# Mutating a minibinder against a cyprinid adhesion GPCR

The target was an adhesion G-protein coupled receptor G1-like protein from Cyprinidae, the carp family. The sequence used may represent just one domain.

Target sequence: MALDNLEYKMEEMEKSNKSNAMIVMGDVIGLVHVQAKNTETKEINICYSSEHAMAVESQNFMNTNCSWYTKISKEAFYKSRLENNGTAFVGVLLFRNMINMNETKNYTVLNNEVYGITMRAKIYNLTENIDIFFTHNDKVGKASCSSWDGKGELKWTTSGCETEINNTIKCSCSHLTFFAVLM

The site combined an N-terminal helix, largely nonpolar strands and the loops around them. A 63-residue minibinder addressed it through its second helix.

Starting binder: MKTKKERFKEAFDKEYGEVKDELEDLIENGDGETAFAAKFDYLDLDLGYELTLEQLEEEEAQQ

Backbone model:
């Protein structure tokens, strides 16, 4: 699966020195974030709400009272810079109302949501993982953070992701693709 | 005299709408993989449309 126009949007943001662009298009919300060449690399948190996704630098994050977010490590941004001539990119997409994902399956997708994360680079073997934090109700008995590389048959794997379940669900993944929590 | 934006919309909005209607059908009626691929394509199509409108508006503002 390719998003040629998301790539084009990232290129246009680089050319115009824009750091953030929100995407709101029906059941999809998202954010494109760009860290320019020769700037300090920053860890960011992407805070989700029902209406949008927003980037917040980690030093400011404690003031935002956000419990539903994705944390993108500095290591991930450094790897993006290596493949993009010094510019770092992240695009995050939240696909909502993915009800059909459950058909004829012996699992359900938490909240019927799928996450796509790209950094215009092959991101794998992270030592500072990318973390996705969810809130959930009391119905979550067993849950597994899973990913799919977007190629061929839709087949979820838990490889490369660790799941922690407390009052929240935390997915901690050493690579980037499409993600879902399977129950 | 019609703007570039207006001419683009007149030329493409019908076809654009027809493609989106086709994708909406796949989203509603397809299996999980088909519906996801269609939603993915729908997003990319919308991004392309909006980027084109933004570009045309910028060109007109410079003229």
């Amino acid at each position: 699966m390719a998003l040629d126009n998301l790539e084009y949007k990232m290129e246009e943001m680089e050319k115009s020195n824009k750091s953030n662009a929100m995407i709101v298009m029906g059941d999809v919300i998202g954010l494109v974030h760009v860290q320019a060449k020769n700037t300090e690399t920053k860890e960011i948190n992407i805070c989700y709400s029902s209406e949008h996704a927003m980037a917040v630098e980690s030093q400011n994050f404690m003031n935002t009272n956000c419990s539903w977010y994705t944390k993108i490590s500095k290591e991930a941004f450094y790897k993006s810079r290596l493949e993009n001539n010094g510019t770092a990119f992240v695009g995050v997409l939240l696909f909502r109302n993915m009800i059909n994902m459950n058909e004829t399956k012996n699992y359900t997708v938490l909240n019927n949501e799928v996450y796509g994360i790209t950094m215009r680079a092959k991101i794998y073997n992270l030592t500072e993982n990318i973390d996705i934090f969810f809130t959930h109700n009391d119905k979550v008995g067993k849950a597994s953070c899973s990913s799919w590389d977007g190629k061929g048959e839709l087949k979820w794997t838990t490889s490369g992701c660790e799941t922690e379940i407390n009052n929240t669900i935390k997915c901690s993944c050493s690579h980037l693709t499409f993600f879902a929590v399977l129950m | 005299m019609k703007t570039k934006k207006e001419r683009f919309k007149e030329a493409f909005d019908k076809e654009y709408g027809e493609v989106k209607d086709e994708l909406e059908d796949l989203i509603e009626n397809g299996d999980g993989e088909t519906a996801f691929a269609a939603k993915f394509d729908y997003l990319d199509l919308d991004l392309g449309y909006e980027l084109t409108l933004e570009q045309l508006e910028e060109e007109e503002a410079q003229q």

At the outset, binder F36 lay against target M98 and V114, F40 against target M1, F95 and F178, and L43 against target V28 and F95. Binder K39 formed a salt bridge with target D27. Further along, binder D44, L47, E50 and L51 met the target around N5, K9, I23 and M25.

All structures and binding effects here were computed, not measured, and may be mistaken. Each round introduced binder mutations into the running best.

## Round 1: D31E + D46G + L47I

Following D31E + D46G + L47I, predicted binding was essentially unaltered. Binder L47 had reached target N5, I23 and M25, whereas the β-branched isoleucine kept N5 and traded the strand residues for L6. E31 grazed target N100, and G46, like the aspartate before it, only brushed target M25. The interface shifted without a net gain, and the starting design remained the running best.

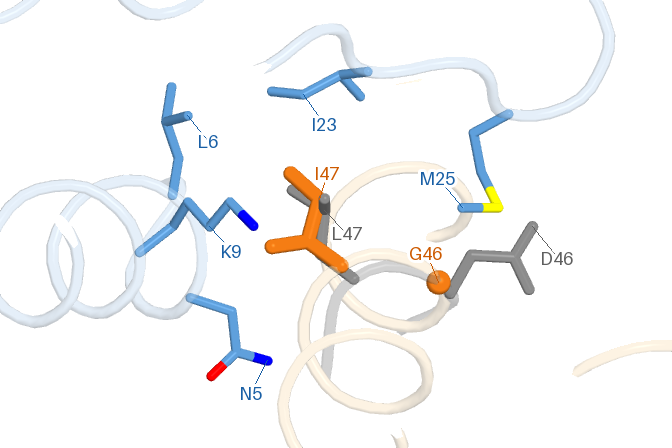
Binder L47I and D46G near target N5, L6, K9, I23 and M25, with old side chains in gray, new ones in orange and target residues in blue. In every panel, a dashed line is a polar contact in that particular model; the text follows the consensus of the predictions, so the two can differ.

## Round 2: G32N

Variant G32N behaved in the model as a binder equivalent to the running best. The glycine had skimmed target N100 and M101, while the asparagine hydrogen-bonded to target E103. A bond to a loop may do little more than replace bonds to water, which could explain the lack of benefit. The mutation was not kept.

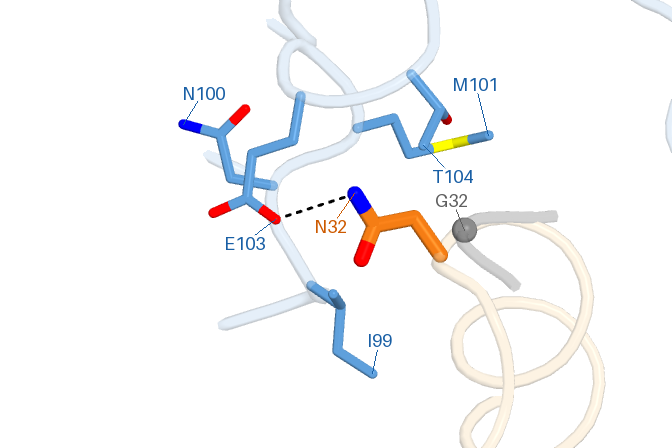
G32N beside target I99, N100, M101, E103 and T104, with the old binder laid onto the new pose.

## Round 3: D31T + A37I + L51Q

D31T + A37I + L51Q: a worse binder by prediction. Binder L51 had rested against target N5 and K9, A37 had grazed target M1, and D31 had no stable partner. The variant could not be placed reliably on the target, so there were no new contacts to show which mutation was responsible. All three were dropped.

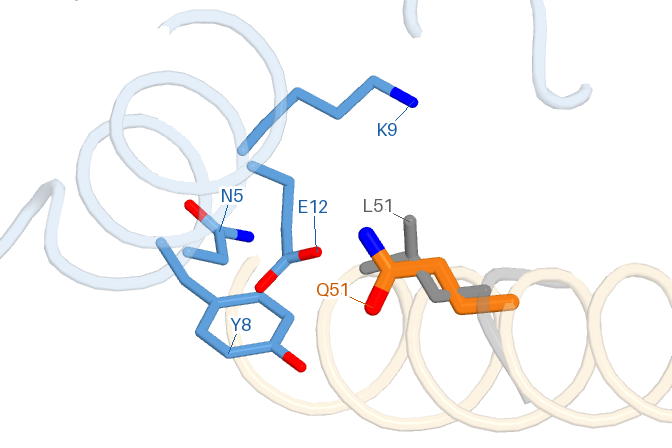
L51Q with target N5, Y8, K9 and E12.

## Round 4: L51I

On this prediction, L51I would make binding no different. The side chain moved from target N5 and K9 to Y8 and K9, and binder D44 lost a hydrogen bond to target N5 while approaching the like-charged target D4. Either aliphatic shape seemed acceptable against this helix, and leucine stayed.

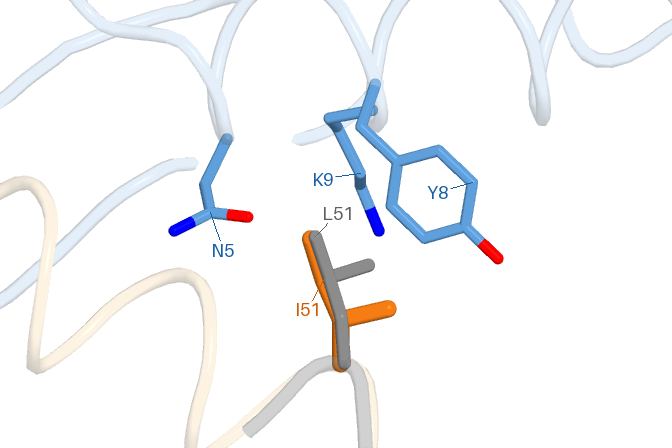
L51I with target N5, Y8 and K9.

## Round 5: G48M

Predicted affinity after G48M stood above that of the running best. The methionine, like the glycine, made only slight contact with target N5, so local contacts did not explain the gain. Elsewhere, binder F36 picked up target I99, and binder K39 bonded to the backbone of target N97, although that bond had also appeared in neutral rounds. Methionine favors helices much more than glycine does and may have steadied the binding helix. G48M was carried forward.

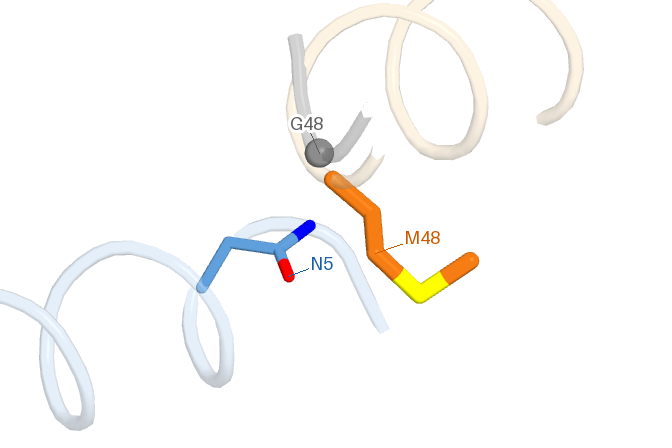
G48M near target N5, with the old binder laid onto the new pose.

## Round 6: D46R

Against the target, the D46R variant was predicted to perform worse than the running best. Binder D46 by now lay against target M25, which the arginine scarcely reached. Farther away, binder A35 and F36 lost target I99, and F36 also lost target M101. The cost may have come from a shifted fit in this particular background. The mutation was set aside.

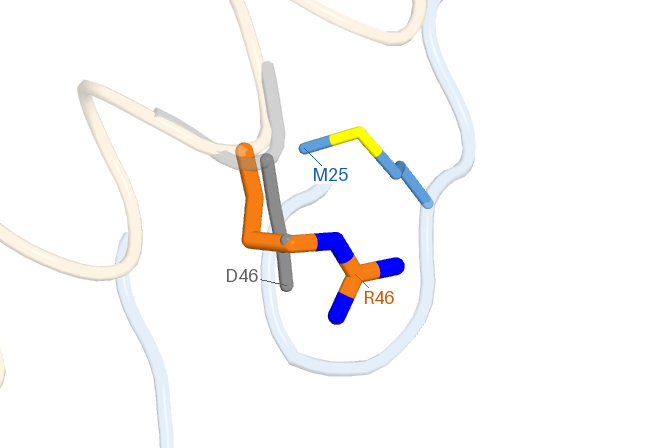
D46R next to target M25.

## Round 7: K14R + D44E + E50F

Following K14R + D44E + E50F, predicted binding was greatly enhanced. Binder D44 had contacted target M1 and A2 and hydrogen-bonded to their backbone and to N5. The longer glutamate gave up the bonds to M1 and N5, kept the one to A2, and reached target F95.

Binder F50 met target M25 as E50 had, but an aromatic ring is plausibly a better partner for methionine than a carboxylate is. Position 14, on the binder's first helix, had no lasting target contact before or after. No mutation could be credited alone, and all three entered the running best.

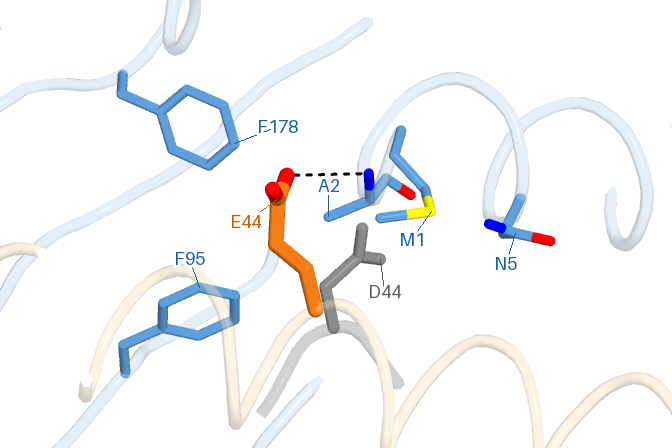
D44E with target M1, A2, N5, F95 and F178.

## Round 8: E44L

Variant E44L behaved as a compromised binder in the prediction. Leucine retained target A2 and F95 but lost M1 and the hydrogen bond to the A2 backbone. Binder D31 and E33 also came away from target T104. Position 44 appeared to benefit from a polar tip that can accept a hydrogen bond at the start of the target's helix, so glutamate stayed.

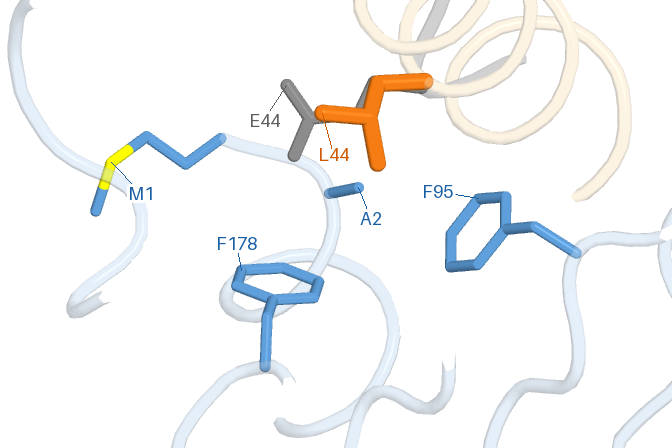
E44L with target M1, A2, F95 and F178.

## Round 9: L43I + E59P

L43I + E59P: a far worse binder, as modelled. Binder I43 kept target V28 and F95 but lost D27, and binder K39 no longer nestled against that same aspartate. Position 59 had no stable target contact in either form, though proline lacks a backbone NH and can disrupt a helix. Either mutation could have contributed, and neither was kept.

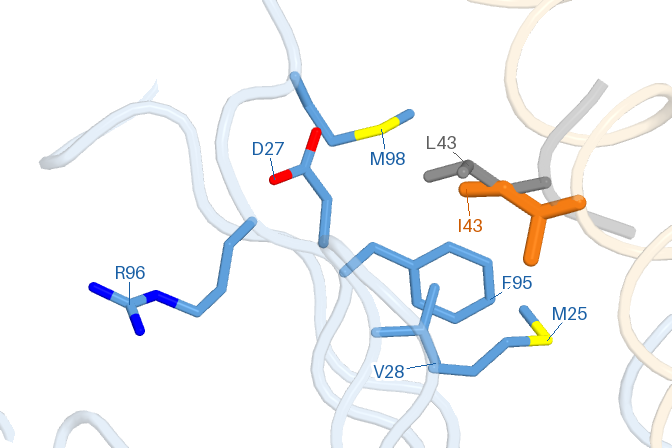
L43I among target M25, D27, V28, F95, R96 and M98.

## Round 10: A37K + D46R

On this prediction, A37K + D46R would make binding stronger. Binder A37 had no consistent partner, whereas lysine reached target W148, where its long, positively charged side chain could suit the indole ring. Binder R46 lay against target M25, as the aspartate had, while binder L47 lost that contact.

D46R alone had been unfavorable in round 6, which made K37 the likelier source of the gain. The background had changed since then, however, including the nearby F50, so this remained an inference. Both mutations were carried forward.

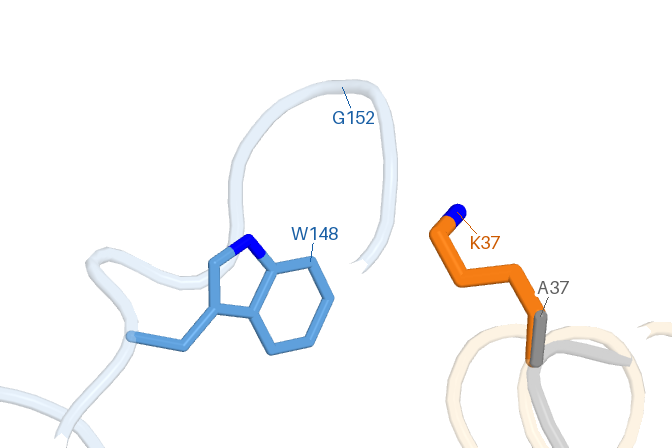
A37K with target W148 and G152.

## Round 11: F40G

Predicted affinity after F40G fell far below that of the running best. The binder's ring had sat among target F95, W148, G150 and F178, and glycine left only glancing contact with target M1 and M98. Binder K37 lost target W148, and F36 lost target V109 and W156. Removing the ring probably emptied an aromatic pocket, and glycine may also have loosened the helix. F40 was retained.

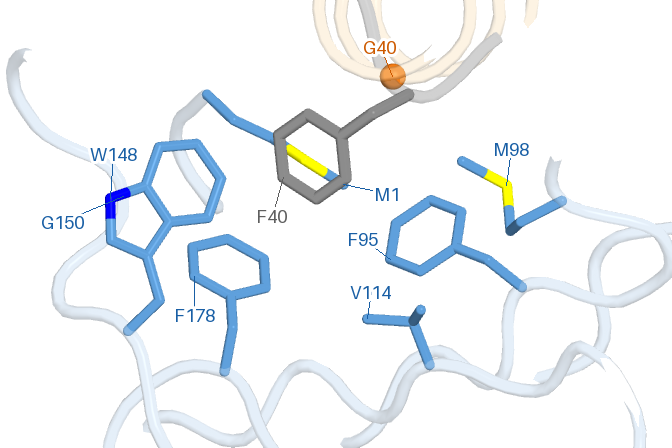
F40G with target M1, F95, M98, V114, W148, G150 and F178.

## Round 12: D31S + F36V + E44L

Against the target, the D31S + F36V + E44L variant was predicted to perform far worse than the running best. Binder F36 had spanned target M98, I99, M101, V109, V114, L154 and W156, of which valine reached only M101 and L154. S31 lost target T104, and L44 again lacked the bond to the target's A2 backbone. The drop exceeded that of E44L alone, consistent with an underfilled pocket at position 36, though that mutation was not isolated. The variant was discarded.

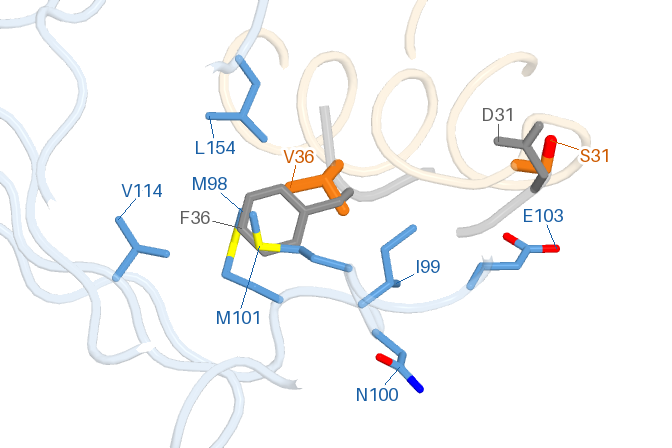
F36V and D31S with target M98, I99, N100, M101, E103, V114 and L154.

## Round 13: M48W

Following M48W, modelled binding was about the same. Binder M48 by now rested on target N5, and tryptophan did likewise without finding another partner. This fitted the idea that replacing glycine mattered more than adding bulk. Methionine stayed.

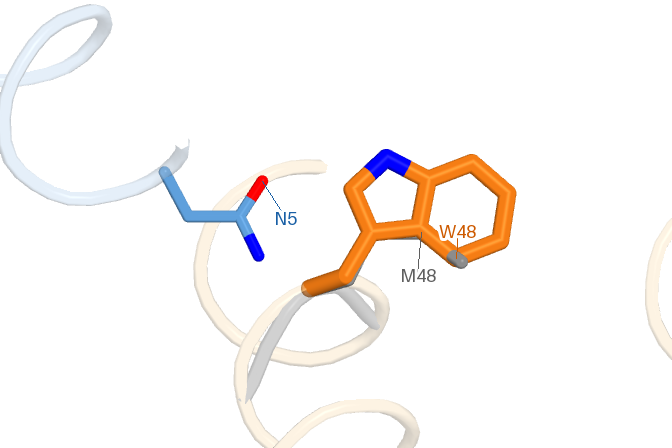
M48W beside target N5.

## Round 14: G32D + F36L + K37A

Variant G32D + F36L + K37A behaved as a severely compromised binder in the model. Of the broad pocket that binder F36 had occupied, leucine retained only target M98 and L154. A37 lost target W148 and just brushed L154. D32 grazed target N102, where glycine had skimmed the target loop from I99 to T104. A smaller anchor, a lost tryptophan contact and a charge beside that loop could each have been costly, and none of the mutations was kept.

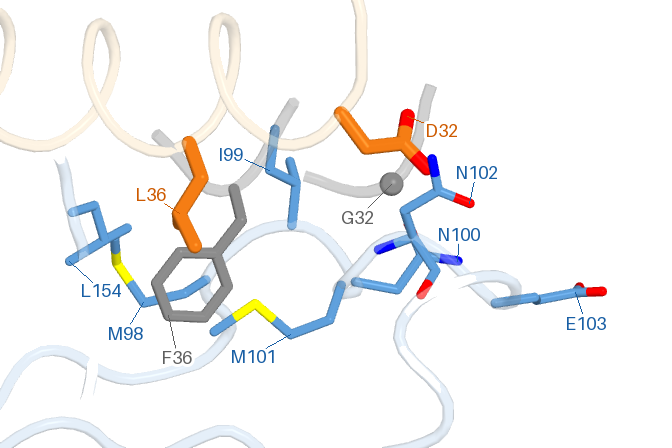
F36L and G32D with target M98, I99, N100, M101, N102, E103 and L154.

## Round 15: K37Q + L43I

K37Q + L43I: a worse binder in the computation. Binder Q37 left target W148 and only skirted E153 and L154. I43 again held target V28 and F95 without D27, and binder K39 lost its salt bridge to that aspartate. Since K39 lost close contact with target D27 in both L43I variants, leucine may help seat this part of the helix, although L43I was never tested alone. The running best was unchanged.

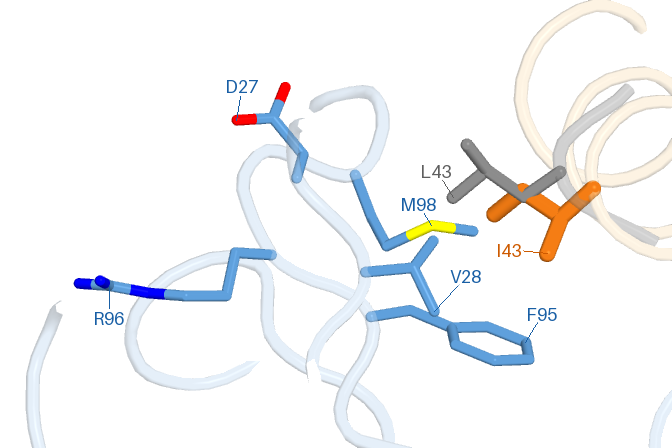
L43I with target D27, V28, F95, R96 and M98.

## The resulting design

The best design came from round 10 and carried K14R + A37K + D44E + D46R + G48M + E50F. It was predicted to bind far better than the start, with a confidently modelled interface.

Final binder: MKTKKERFKEAFDREYGEVKDELEDLIENGDGETAFKAKFDYLELRLMYFLTLEQLEEEEAQQ

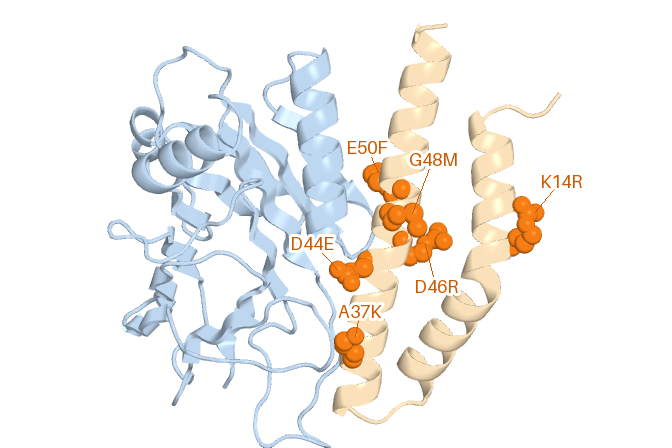
The whole final complex, with the target in pale blue, the binder in pale orange and side chains that differ from the start as orange spheres.

## What this target wants from a binder

The predictions favored a continuous helix anchored by two phenylalanines: binder F36 in the hydrophobic pocket around target M98, V114, L154 and W156, and binder F40 among target F95, W148 and F178. Around these they favored binder L43 against target D27, V28 and F95, and glutamate at 44 to reach target F95 while bonding to the A2 backbone. Lysine at 37 against target W148 and phenylalanine at 50 against target M25 were favored too, though each arrived with other mutations.

Binder position 48 did better with methionine or tryptophan than with glycine, position 51 accepted leucine or isoleucine, and the value of R46 remained uncertain. The modelled interface also paired binder K39, E33, E54 and E58 in salt bridges with target D27, K105, K9 and K18, respectively, although those binder positions were never mutated.

The predictions argued most clearly against removing the ring at 40 or putting leucine at 44. On the evidence of combined mutations, they also disfavored smaller aliphatic residues at 36, isoleucine at 43, giving up lysine at 37, and proline in the binding helix.